Side-chain swaps in a minibinder against a plant C2 domain-containing protein

A methionine at the end of a helix marked the binding site on the target, a C2 domain-containing protein from flowering plants (Mesangiospermae). Beyond it, a loop of mixed polar and hydrophobic residues led into a strand. None of the binders was made or assayed, and all structures and binding outcomes were computed.

Target sequence: MVDRLLGILKVRVLRGVDLAVRDFLRSSDPYVILRMGKQKLKTRVISRSVNPEWNEELTLTVENPSLPIKLEVYDKDTFSFDDPMGKAEFDIRTLFEVVQMNLEGLPDGCVITKLMPNRQNCLAEESVIRLENGSVLQDMFLRLRKVECGEIELQLKWMNIPNGRSASLQDYL

Starting 72-residue binder: MKKKYYIKINKNIIPTIPIAIVYDDNTVTVYARKSWGLYVNFSVKIEDIKKFLKKYKEISEEEFYKILKKIQ

Folding the sequences together gives this model.
């Protein structure tokens, strides 16, 4: 039973860009793992590409928006353990704060704020938080770490859940 | 340029309630702050200003700037 479910985060893993080669044939069979707390999700494997286009939506439940989301990329290997192809980390604190502002009546595509790349985050370029059909979305390009190259493009979408009682609004002050 | 001042009708706890300036060309500048976290300040042109304002209440310029000082 979930006492403090705050919402649902839809993470669309759009694509990888210039991912590391881990295959004998100058390619890789990449897939993505997302972790948030005890939740672990993964995409399908895309065969023989370093520019995979997953366009796959993974769904996280959010009880604690302060927990980081960890992203790892692996090369599927038939005969041994899968090889790491880099990792990144991000959080959803800013996205969640925008959700809590309850901004209504604004046109689709309205940019609410932007997060900038810096030494402390994995952003490869500015990350826009915007509105689309009344939903708050965040566009992200992540530079993979612990690997020679590669970026992952994501899109986050927050989904509200009808809230029963008092705890949710009070917990965010 | 003529402008009017608004505050969003919202169930959330102040000061998280957005405020806005609406200009006569239907440009709207929205200001909001979530406690000690995110501060937003953005402008957008609204095609249907009457629909947008259904969720807002007009306030005086004096009251607007009092609130703005708190959230900046």

The methionine was target M101. Each mutant was built from the incumbent, the best design up to that point, and compared with it. Swaps always refer to the binder.

1. The first mutant combined F42Y and K55L. F42, on strand 4, had rested against target L103, L106, C110 and I112, while the loop residue K55 had formed a salt bridge with target E104. The pair was flagged for a large predicted affinity loss, and the starting design stayed. No reliable complex emerged. A hydroxyl in a hydrophobic patch and a lost charge pair were both plausible causes.

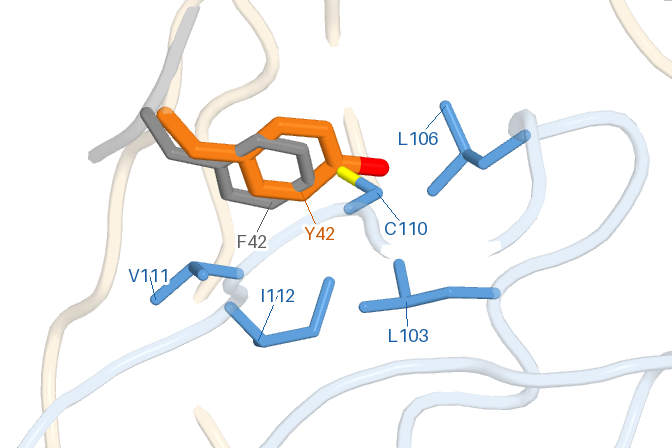
F42Y by target L103, L106, C110 and I112, with the designs superimposed, the old side chain gray, the new one orange and target residues blue. In every panel, a dashed line is a polar contact in that particular model; the description keeps to bonds found in a majority of the models.

2. K8R, K34T and N41K came next. K8, on strand 1, had paired with target E104, K34 on strand 3 had touched target E97 and Q100, and N41 had no stable contact. Predicted affinity turned out far higher, and this mutant became the incumbent. The binder repositioned, with R8 hydrogen-bonding to the target backbone at Q100 and M101, and binder T16 to target E97. T34 and K41 only grazed the target. Arginine's multiple donors probably suited the carbonyls at the helix end, although no swap was isolated.

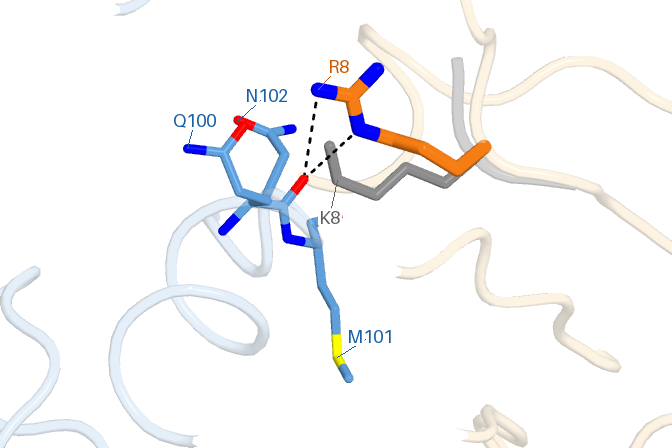
K8R by target Q100, M101 and N102, with the designs superimposed.

3. This mutant carried N12R, F42L and F52R. Loop residue N12 had made no lasting contact, F42 had filled the hydrophobic patch, and F52 on helix 1 had lain against target L103 and L106, with a backbone hydrogen bond to E104. With these installed, the binder was predicted to be far inferior and was dropped. It could not be placed with confidence. Losing both aromatic rings, one of them to a charged group, probably left the target's leucines poorly covered.

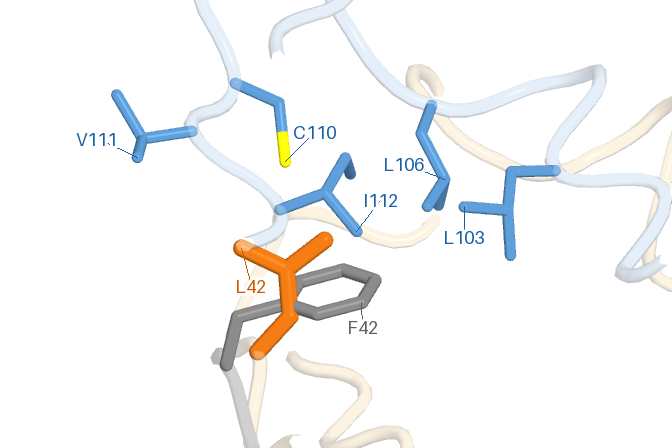
F42L by target L103, L106, C110 and I112, with the designs superimposed.

4. A32Q, I46M and E47K were applied together. A32 on strand 3 had touched target M101. In the loop after strand 4, I46 had touched target L106, and E47 had met P107 and made a backbone hydrogen bond with G105. The variant was predicted to bind much less tightly than the incumbent, which stood. In a shifted arrangement, Q32 still met M101, M46 moved to P107 and K47 disengaged. Crowding at M101 or a looser hold on the target loop may have contributed.

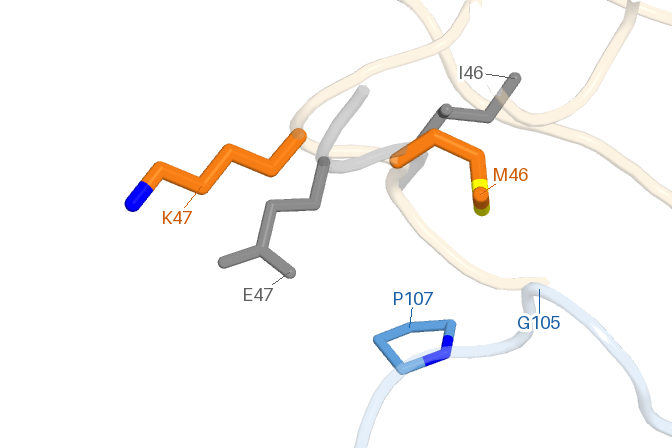
I46M and E47K by target G105 and P107, with the designs superimposed.

5. The next swaps were R8E, L38E and V40P. R8 had bonded to the target's helix end. On strand 4, L38 had brushed target T94, T113 and L115, and V40 had contacted M101, I112 and T113. The set drew a flag for a large predicted affinity loss and was discarded. The model found no dependable binding mode. Glutamate could not donate hydrogen bonds to carbonyls, the added charges may have been repelled by target E97 and E104, and proline may have distorted the strand.

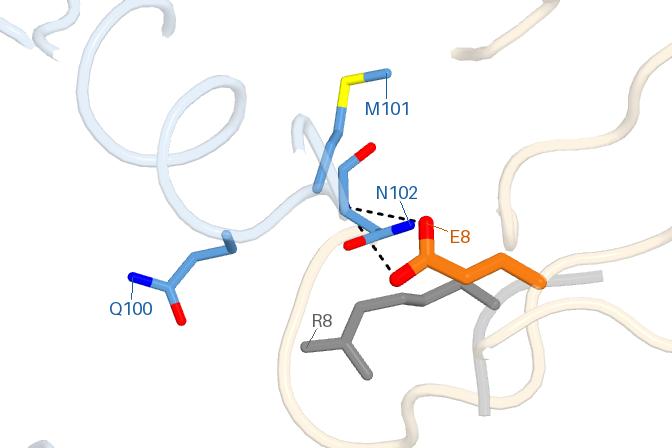
R8E by target Q100, M101 and N102.

6. F42Y was paired with V44S. F42 had occupied the hydrophobic patch, and V44, further along strand 4, had leaned on target L106, P107 and C110. Computed affinity came out far lower, leaving the incumbent in place. Again no credible complex formed. Both tyrosine mutants had now behaved alike, suggesting that the patch disfavored a hydroxyl at position 42, although serine also removed nonpolar surface.

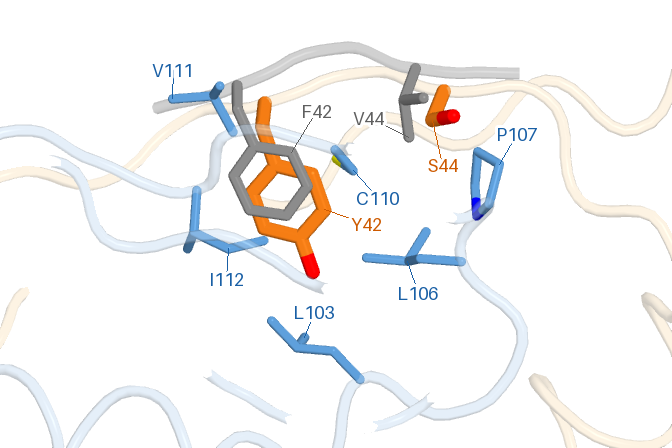
F42Y and V44S by target L103, L106, P107, C110 and I112.

7. Two loop swaps followed, S35R and E47M. S35 had hydrogen-bonded to target E97, and E47 had contacted G105 and P107. With both in place, the binder was modelled as roughly equivalent, and the incumbent was kept. The binder resettled, R35 reached target S168, and M47 made no lasting contact. Binder T34 picked up a hydrogen bond to E97, perhaps compensating. The lost E47 contacts therefore seemed insufficient to explain mutant 4.

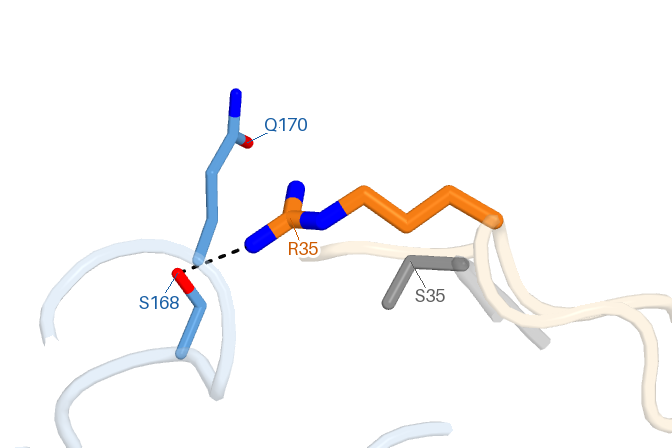
S35R by target S168 and Q170, with the designs superimposed.

8. This mutant joined T34S and F52L. T34 had grazed target E97, whereas F52 had contacted L103, E104 and L106. It was expected to bind less tightly than the incumbent and was not retained. The binder moved, and S34 hydrogen-bonded to E97, but L52 kept only L106. The smaller leucine probably covered the loop less well than the ring had.

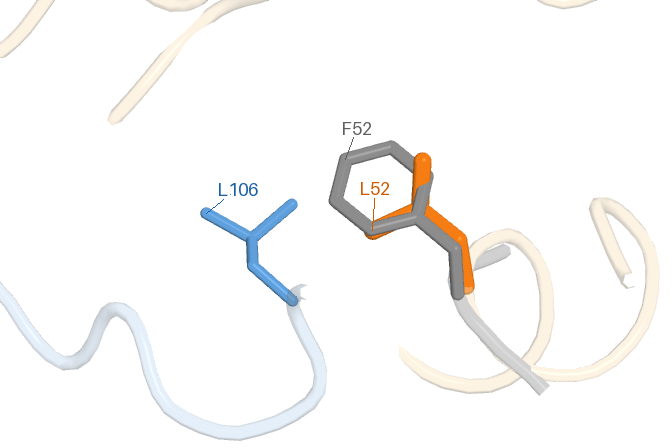
F52L by target L106, with the designs superimposed.

9. R8Y and F42A were introduced together. R8 had bonded to the backbone of target Q100 and M101, and F42 had sat among L103, L106, C110 and I112. The flag was for a large predicted drop in affinity, so the incumbent remained. No trustworthy placement was obtained. Alanine presumably left the patch unfilled, and tyrosine could not reproduce arginine's hydrogen bonding, but their effects were not separable.

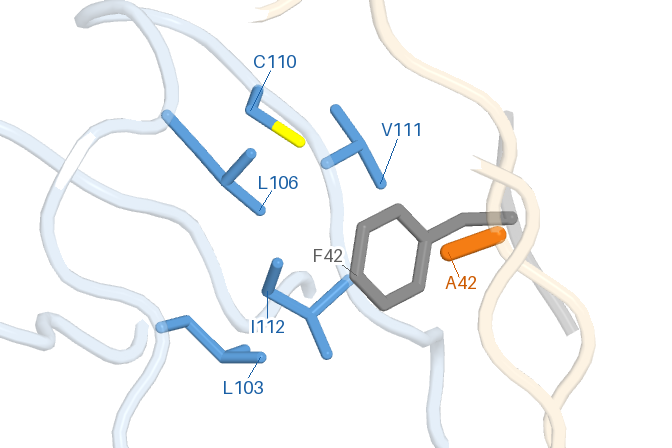
F42A by target L103, L106, C110 and I112, with the designs superimposed.

10. The swaps were W36A and V44T. Loop residue W36 had lain against target R93, T94 and E97, and V44 against L106, P107 and C110. Predicted affinity turned out higher, and this mutant became the incumbent. A36 had no stable contact, while T44 kept valine's partners, probably because it shared the branched shape that serine lacked. The contacts did not explain the gain.

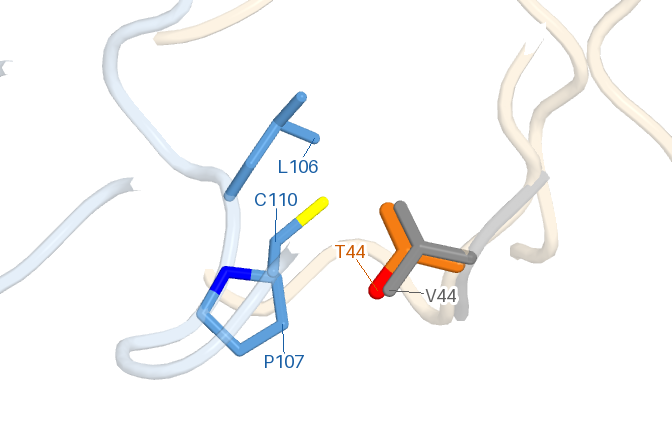
V44T by target L106, P107 and C110.

11. R8K was combined with I14G and A32I. R8 had bonded to the target backbone at Q100 and M101 and also reached S168 and Q170. Loop residue I14 had touched target Q100, and A32 had skimmed M101. So altered, the binder was predicted to be far inferior and was set aside. In the rearranged complex, K8 only brushed N102, G14 lost contact and I32 pressed against M101. Lysine apparently could not replace arginine's bonding, though the flexible glycine or bulkier isoleucine may also have mattered.

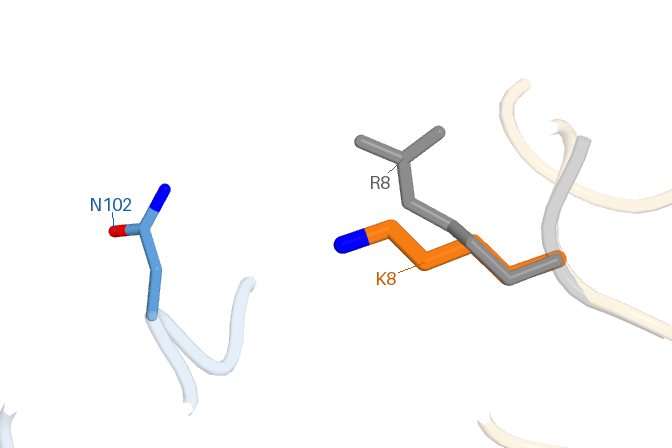
R8K by target N102, with the designs superimposed.

12. This mutant contained S35T, K45A and I46Q. S35 had hydrogen-bonded to target E97, K45 on strand 4 had grazed P107, and I46 had rested on L106. It was predicted to bind much less tightly than the incumbent, which was kept. Its position on the target was unresolved. Since position 35 had tolerated arginine, a polar glutamine against L106 was a reasonable suspect, though unproven.

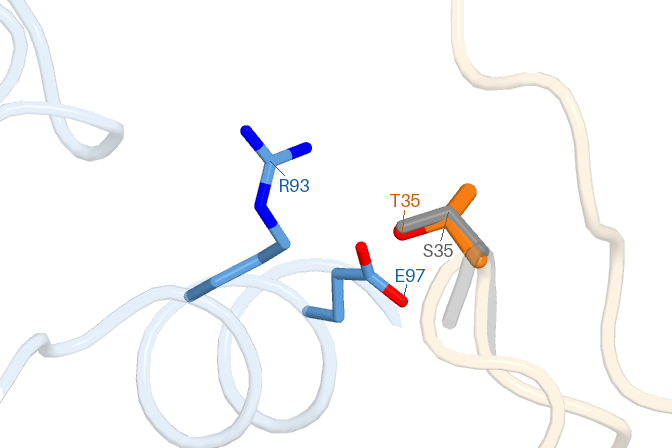
S35T by target R93 and E97, with the designs superimposed.

13. I9Y and K51Q followed. I9 on strand 1 had made slight contact with target Q170, and K51 on helix 1 had lain along E104 and G105. These were flagged for a large predicted affinity loss and were not carried forward. The binder shifted, and neither new residue held a contact. Removing positive charge near E104 may have hurt, as may a bulky ring next to binder R8.

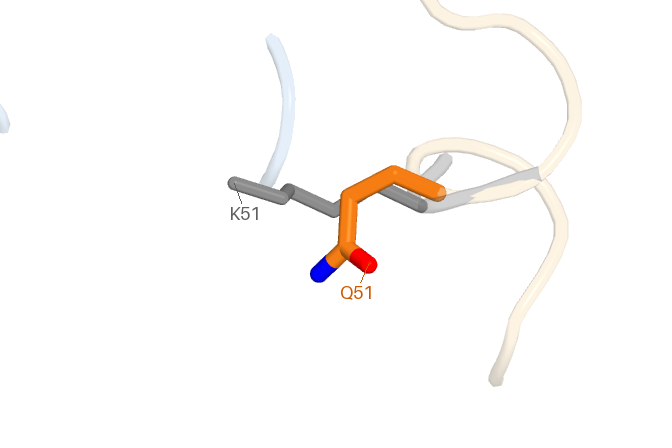
K51Q, with the designs superimposed and no target residue close enough to be drawn.

14. I9H, F52M and Y56V were tested together. I9 had skimmed target Q170, F52 had covered L103 and L106, and loop residue Y56 had hydrogen-bonded to the M101 backbone. Modelled affinity was far lower, and the incumbent stood. No convincing complex was returned. Valine could not supply the tyrosine's hydrogen bond, and methionine, like the earlier replacements at 52, lacked a flat ring to lay on the loop.

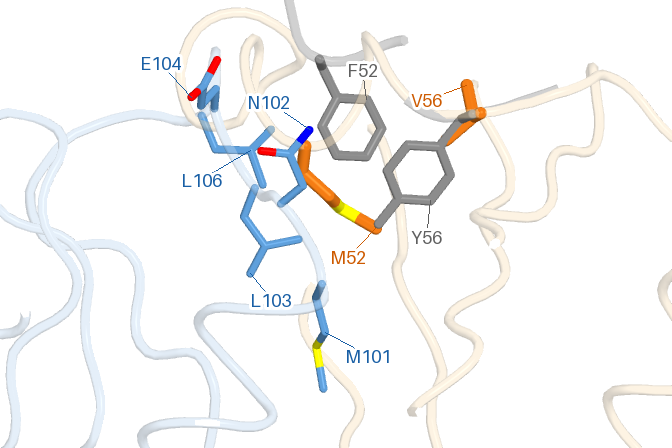
F52M and Y56V by target M101, N102, L103, E104 and L106, with the designs superimposed.

15. This mutant carried T16S, P18V and K54R. On strand 2, T16 had hydrogen-bonded to target E97 and P18 had touched M101, while K54 on helix 1 had no stable partner. With these installed, the binder was predicted to be superior and became the incumbent. S16 and V18 made only light contact, but R54 formed a salt bridge with target E104. As the binder resettled, its N10 and N12 bonded to the backbone of target M101 and Q100, respectively. These polar contacts plausibly supplied the gain, though no single swap could be credited.

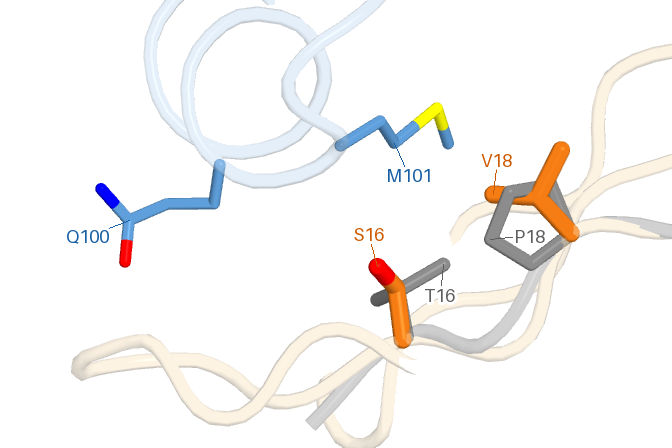
T16S and P18V by target Q100 and M101, with the designs superimposed.

Mutant 15 was the best design overall, with a confidently modelled interface and far stronger predicted binding than the start. It carried K8R, T16S, P18V, K34T, W36A, N41K, V44T and K54R.

Final sequence: MKKKYYIRINKNIIPSIVIAIVYDDNTVTVYARTSAGLYVKFSTKIEDIKKFLRKYKEISEEEFYKILKKIQ

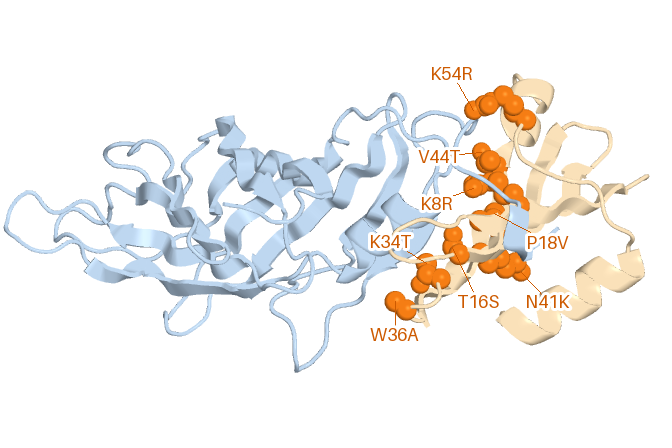
The final complex, with the target pale blue, the binder pale orange and side chains that differ from the start as orange spheres.

The predictions favored hydrophobic cover on the target's loop and strand, with binder F42 against target L103, L106, C110 and I112, and F52 against G105 and L106. Alongside them, they favored a branched residue at 44 and isoleucine at 46. Target M101 was enclosed by binder A32, T34, L38 and V40. The helix end and adjoining loop, Q100 to N102, took hydrogen bonds from binder R8, N10 and N12. Of the target's acidic residues, E104 paired with binder R54 and K55, and E97 with the T34 hydroxyl and the L38 backbone.

The predictions disfavored mutants that replaced either phenylalanine or R8, enlarged A32, put proline at 40, or removed positive charge near target E104. Because every mutant held several swaps, these cautions remained inferences, best supported at positions 8, 42 and 52.